# A minibinder against RnfH, change by change

The starting design is a 69-residue, three-helix minibinder against protein RnfH from *Actinobacillus succinogenes*.

Starting design: PMSDDQLVDMIATQVLGYAYNEGIELSEEDARDLQEFIRENRDEVRESLQDEAAFDELLEKAYEWLLNR

Target: MEQINIEIAYAYPHNHYLKSFTLDAGTTVQSAILQSGILAQYTDIDLRKNKIGIFARPVKLTDVLKNGDRIEIYRPLLADPKEIRRKRAAQQAARQKGKI

Here is the predicted structure of the unmutated complex.
């Protein structure tokens, strides 16, 4: 019985998830994510919405993993760069206004 | 605990994912240049472990850099 070693990563601001797993050869991306328990731990992840890649290359949930792969679950696409800049400016202003 | 290199790699990967979602094709050289850009922002990389605003700011900064390179 052949085994593969893979990682699953999710960039989370306070506590980035990065864990390693030893799985059977032939395991799919979806099966690995389900076996990991990450969906129960991070309820904001939705495999129908979040894009998934391996080393930045897009993958399908049905793709078979290779030894050494890192499954990467991405945050949703940012909708508007101007809105992000507005939020940042507002947060910086709040800090300067005497926030301890 | 995650190393700075691992964090840089995860941030770069997420920015590349944004580019892919927009239909932008990038070379491996572009990916390496993006990682170097993020590494140059060492203070922001370290802050992103503890501060959501710093994390979002670094993602935006790196993505804008990539789009305008």
């Amino acid at each position: 019985m052949e085994q593969i070693n893979i990682e699953i990563a999710y960039a989370y601001p306070h506590n980035h998830y990065l864990k390693s797993f030893t799985l059977d050869a032939g395991t799919t991306v979806q099966s690995a994510i389900l076996q990991s328990g990450i969906l129960a731990q991070y309820t904001d992840i939705d495999l129908r919405k979040n894009k998934i890649g391996i080393f930045a290359r897009p993958v399908k949930l049905t793709d078979v993993l290779k030894n050494g792969d890192r499954i990467e679950i991405y945050r949703p696409l940012l909708a508007d760069p101007k809105e992000i800049r507005r939020k940042r400016a507002a947060q910086q202003a709040a800090r300067q206004k005497g926030k301890i | 605990p995650m190393s700075d290199d691992q964090l840089v790699d995860m941030i770069a990967t997420q920015v590349l994912g944004y580019a892919y979602n927009e239909g932008i094709e990038l070379s491996e050289e572009d990916a390496r240049d993006l990682q170097e850009f993020i590494r140059e922002n060492r203070d922001e990389v370290r802050e992103s472990l503890q501060d959501e605003a710093a994390f979002d700011e670094l993602l935006e900064k790196a993505y804008e850099w990539l789009l305008n390179r």

The binder rests mainly on its first and third helices. On helix 1, Met10 touches target Ala9 and Ala11, Gln14 hydrogen-bonds to the backbone of target Arg75, and Tyr18 lies against target Leu77. On helix 3, Phe55 meets target Pro13 and Arg75, while Asp56 and Glu60 form salt bridges with target Arg75 and Arg88, respectively.

Every structure and every change in binding here is predicted, not measured. Each design is made from and compared with the best so far, called the reference.

## Q14N + Y18F

Q14N + Y18F ranks far better than the start and becomes the reference. On helix 1, the shorter Asn14 keeps the hydrogen bond to the target's Arg75 backbone and nestles against target Tyr74 and Arg75. Phe18, lacking tyrosine's hydroxyl, touches target Lys51 and Pro76 as well as Leu77. The binder shifts, giving up contacts with target Ala56 and gaining a hydrogen bond to target His14. A closer fit along the target loop is plausible, but neither change can be credited alone.

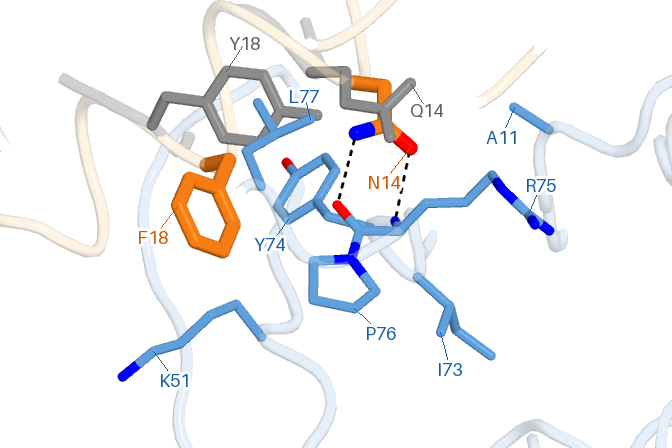
Q14N and Y18F near target Lys51, Tyr74, Arg75, Pro76 and Leu77, with old side chains gray, new ones orange and target residues blue. Throughout, dashed lines are the polar contacts of just the one model drawn; the description keeps to bonds found in a majority of the models.

## M10W + D51Y + E64V

With M10W + D51Y + E64V, the design ranks far worse and cannot be placed reliably. Met10 on helix 1 fits against target Ala11 and His16 in the reference, whereas binder Asp51 and Glu64 only graze the target. Tryptophan may be too bulky, though its effect is not isolated.

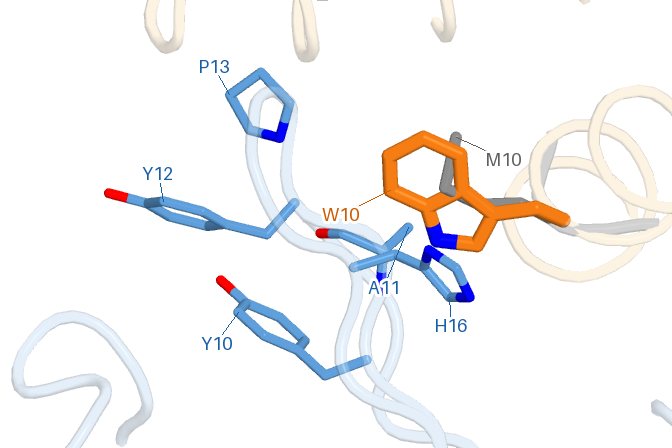
M10W overlaid on the reference pose, near target Ala11 and His16.

## Q50V

Q50V ranks worse. This helix 2 position hydrogen-bonds to target His14 through its backbone, and valine keeps that bond. Nearby, binder Glu52 loses packing against target Arg75. Valine's branched side chain may also suit the helix poorly.

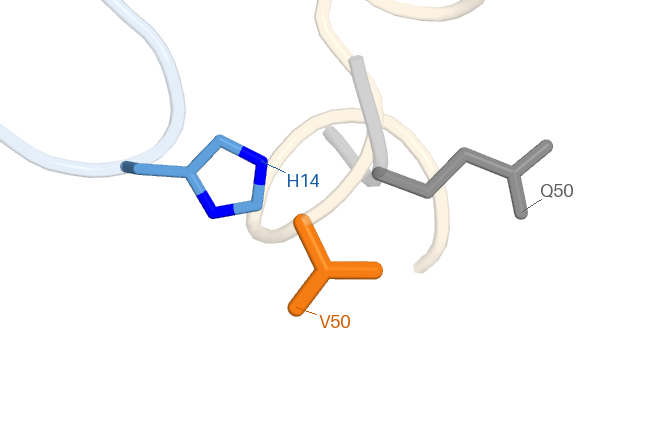
Q50V beside target His14, with the old binder overlaid on the new pose.

## E22L

The single change E22L ranks far worse, leaving the binder's placement uncertain. Glu22 on helix 1 forms a salt bridge with target Lys51. Leucine cannot pair with that charge, which suggests the bridge helps anchor the helix.

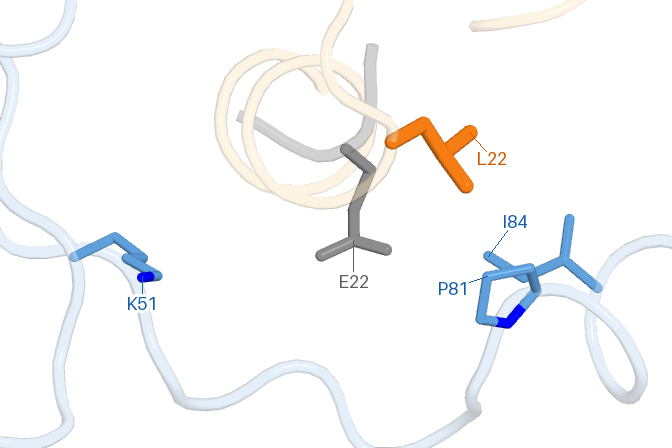
E22L with target Lys51, Pro81 and Ile84.

## N21L

N21L ranks worse. On helix 1, leucine keeps asparagine's contacts with target Lys51 and Pro58 and adds target Tyr74. The contacts alone do not explain the decline, although a polar amide may be a better neighbor for lysine.

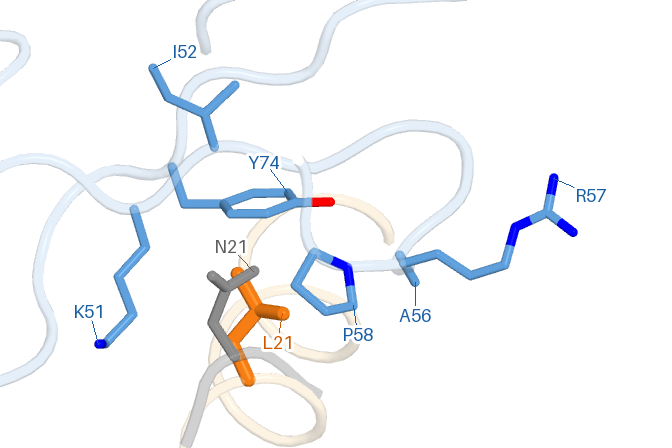
N21L among target Lys51, Pro58 and Tyr74.

## D9E + F55Y

D9E + F55Y ranks far worse, and no dependable pose emerges. In the reference, Asp9 on helix 1 pairs with target Arg70, and Phe55 on helix 3 sits among target Ala11, Tyr12, Pro13 and Arg75. The longer acid could misalign the salt bridge, or the added hydroxyl could crowd a snug site.

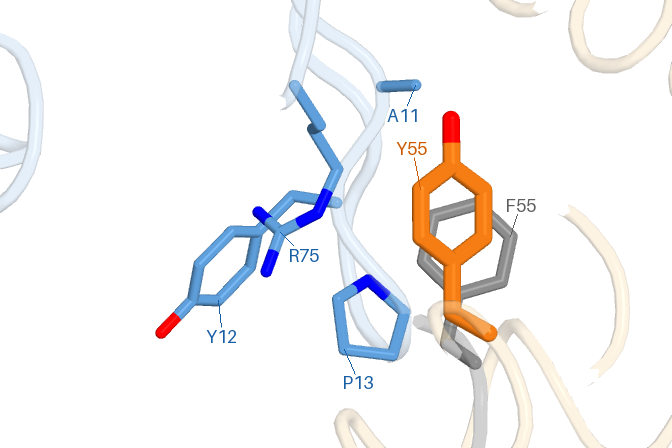
F55Y overlaid on the reference pose, among target Ala11, Tyr12, Pro13 and Arg75.

## E52I

E52I ranks better and is carried forward. Glu52 on helix 3 forms a salt bridge with target Arg75 but also lies near the like-charged target Asp44. Isoleucine gives up both interactions, stays against target Pro13 and Arg75, and adds target Tyr12. Binder Phe18 also gains target Tyr74. Less repulsion and more nonpolar contact seem to outweigh the lost bridge.

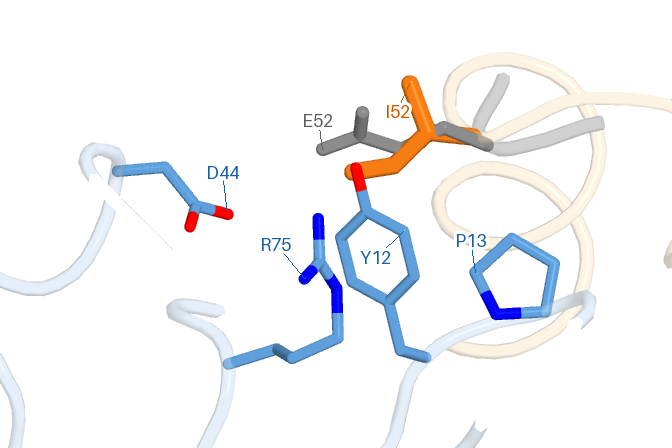
E52I with target Tyr12, Pro13, Asp44 and Arg75.

## Q50D + E60A

Against the new reference, Q50D + E60A ranks far worse, with no reliable placement. Glu60 on helix 3 lies along target Leu77 and Leu78 and hydrogen-bonds to the backbone of target Leu78 and Ala79. Alanine's side chain cannot make such bonds, but Asp50 may also disturb the binder's backbone link to target His14.

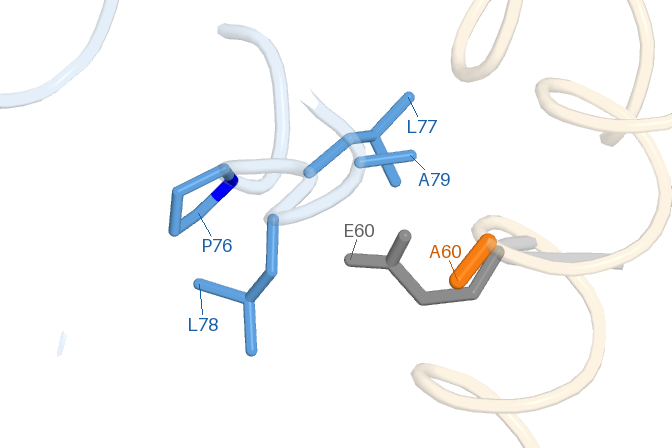
E60A overlaid on the reference pose, beside target Leu77, Leu78 and Ala79.

## G17S + D51G + L67A

The combination G17S + D51G + L67A ranks far worse, and its pose is uncertain. Binder Gly17 and Asp51 only brush the target, while Leu67 on helix 3 contacts target Pro81 and Ile84. Lost nonpolar contact, crowding by serine or a more flexible loop could each contribute.

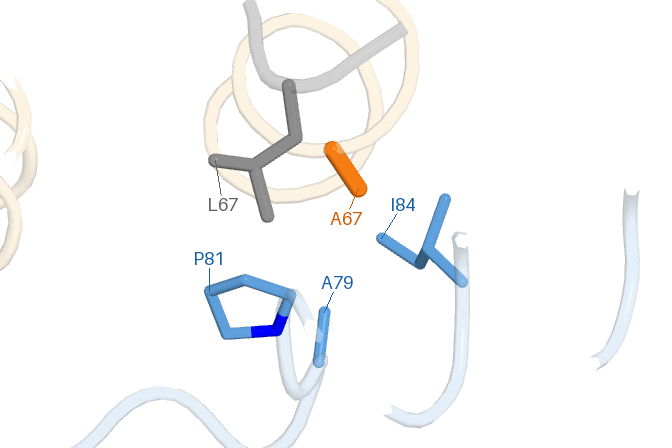
L67A overlaid on the reference pose, near target Ala79, Pro81 and Ile84.

## Y20I

Y20I ranks far worse. On helix 1, tyrosine touches target Ala56, and isoleucine reaches target Pro58 and Tyr74 as well. However, the binder shifts: its Asn14 loses packing against target Tyr74 and Arg75, and its Phe18 leaves target Lys51. Here the local gain appears to cost more valuable contacts.

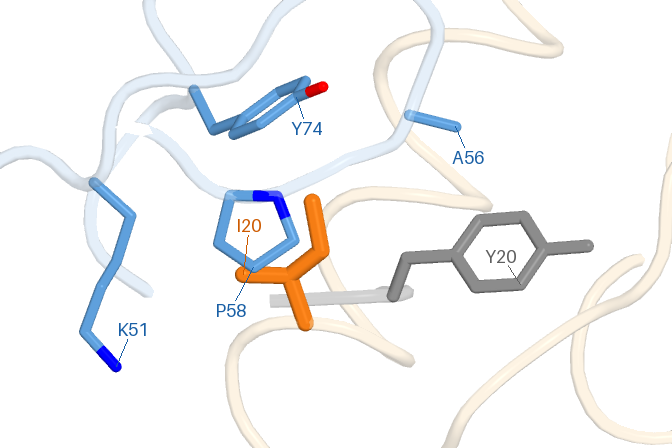
Y20I with target Lys51, Ala56, Pro58 and Tyr74.

## Y20F + L49Q + E64A

Y20F + L49Q + E64A ranks far worse and yields no trustworthy pose. Leu49 on helix 2 rests against target Pro13, and its backbone bonds to target His14. Polar glutamine may suit that proline poorly, but the binder's Tyr20 and Glu64 also have contacts at stake, with target Ala56 and Ala79, respectively.

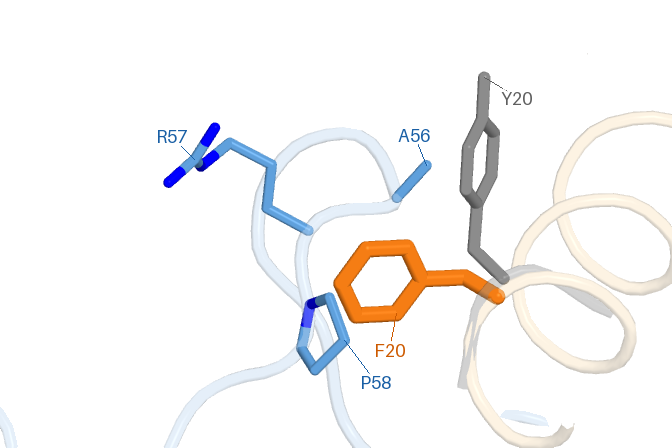
Y20F overlaid on the reference pose, near target Ala56, Arg57 and Pro58.

## M10L + F18Y + I52E

M10L + F18Y + I52E, which undoes two earlier changes, ranks far worse. Binder Leu10 keeps target Ala11 but trades His16 for Tyr17. Binder Tyr18 gains a hydrogen bond to the target's Leu77 backbone and loses target Tyr74. Binder Glu52 again pairs with target Arg75 while sitting near target Asp44. That repulsion probably explains part of the drop, and the added polar bonds do not rescue the design.

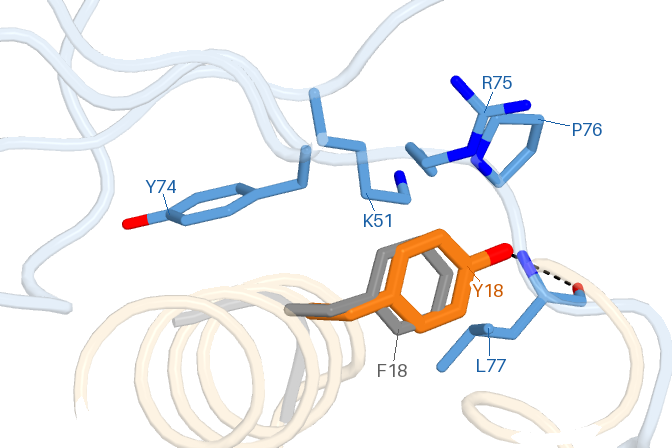
F18Y among target Lys51, Tyr74, Pro76 and Leu77.

## M2Q + T13V + Y63D

With M2Q + T13V + Y63D, the design ranks far worse and has no settled position. In the reference, binder Met2 touches target His16, Thr13 meets target Glu72, and Tyr63 on helix 3 covers target Leu77 and Ala79. A short acid seems a poor cover for that nonpolar patch, though any of the changes could be responsible.

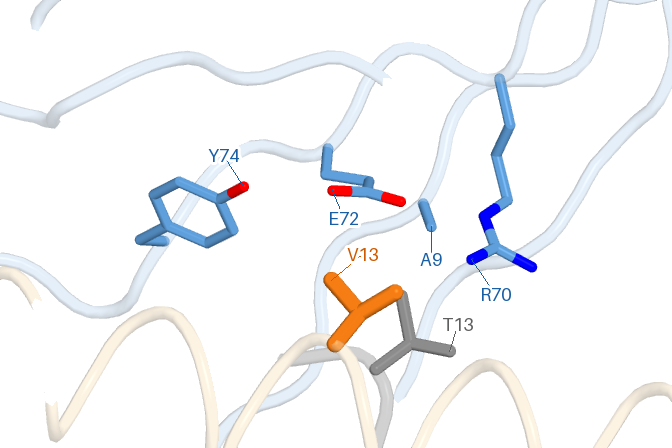
T13V near target Ala9, Arg70, Glu72 and Tyr74.

## Q50V with Ile52 in place

On the current reference, Q50V ranks far worse. Valine keeps the backbone bond to target His14 and now also presses against it, but binder Leu49 loses target Pro13. Both tests of this change cost a neighbor some packing, hinting at a local distortion.

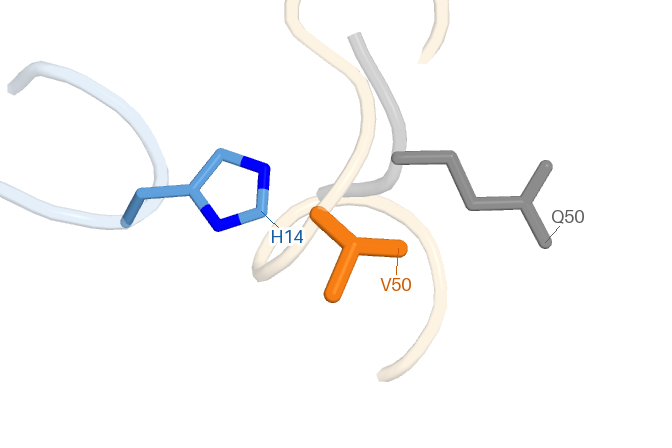
Q50V and target His14, with the old binder overlaid on the new pose.

## N14Q + E22N + W65F

N14Q + E22N + W65F ranks far worse. Binder Gln14 keeps asparagine's contacts, and position 65 has no lasting target contact with either side chain. Binder Asn22 touches target Pro81 in place of the salt bridge to target Lys51, while Phe18 loses target Lys51 and Tyr74. Given the E22L result, the missing bridge is a likely contributor.

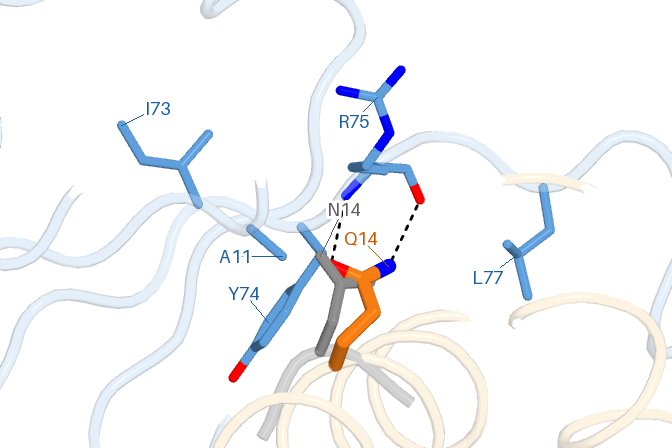
N14Q beside target Ala11, Tyr74 and Arg75.

## N14Y

N14Y ranks far worse, and the binder can no longer be positioned with confidence. Its Asn14 tucks against target Tyr74 and Arg75 and bonds to the latter's backbone. A large ring probably cannot fit this space or reproduce that bond.

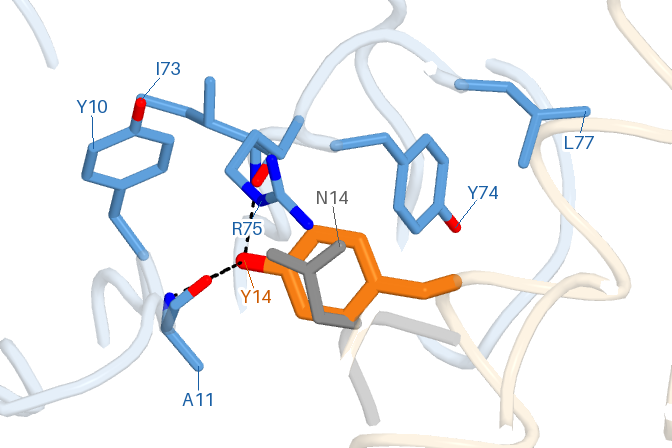
N14Y among target Ala11, Tyr74, Arg75 and Leu77.

## Y20I + E60N + E64R

Y20I + E60N + E64R ranks better and becomes the reference. This time binder Ile20 touches only target Ala56, as tyrosine does. On helix 3, Asn60 stays against target Leu77 and Leu78, keeping the bond to the Leu78 backbone but losing the one to Ala79. Binder Arg64 exchanges contact with target Ala79 for its own bond to the target's Leu78 backbone. Since Y20I alone ranks far worse, one or both helix 3 changes probably offset it or alter how it fits.

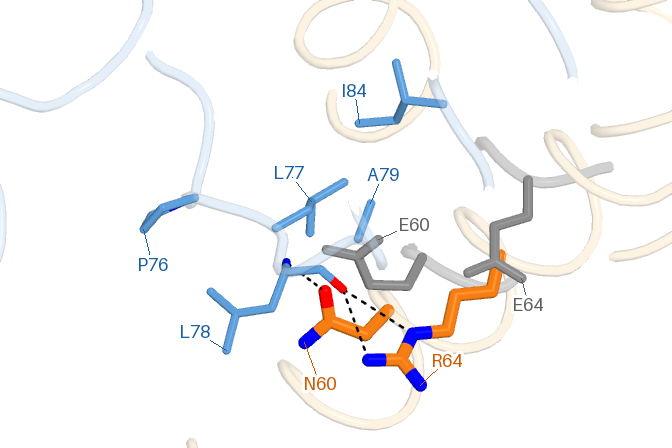
E60N and E64R along target Leu77, Leu78 and Ala79.

## The final design

This last design is the best overall and ranks far better than the start, with a confidently predicted interface. It carries Q14N + Y18F + Y20I + E52I + E60N + E64R.

Final design: PMSDDQLVDMIATNVLGFAINEGIELSEEDARDLQEFIRENRDEVRESLQDIAAFDELLNKAYRWLLNR

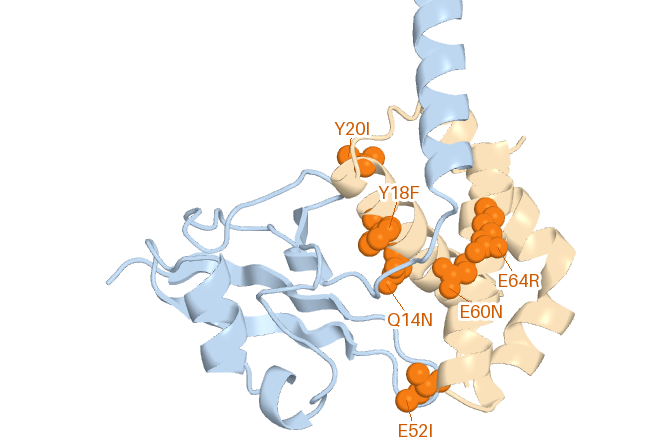
The final complex, with the target pale blue, the binder pale orange and side chains that differ from the start as orange spheres.

## What RnfH wants from a binder

The predictions favor a binder that holds the target loop from Tyr74 to Ala79 with both nonpolar contact and hydrogen bonds to its backbone. On helix 1, that means a small amide at position 14 together with phenylalanine at 18, plus asparagine at 21 and an acid at 22 facing target Lys51. On helix 3, Asp56 pairs with target Arg75, Leu59 and Tyr63 cover target Leu77, and polar side chains at 60 and 64 reach the backbone of target Leu78.

Around target Ala11 to Pro13, the predictions favor nonpolar side chains: the binder's Met10, Leu49, Ile52 and Phe55. Of these positions, only 52 is tested alone.

They argue against a bulky ring at binder position 14, leucine at 21 or 22, valine at 50, and an acid at 52 near target Asp44. Isoleucine at 20 is favored only in company with the changes at 60 and 64. Above all, they discourage adding a contact at the expense of those the neighboring residues already make.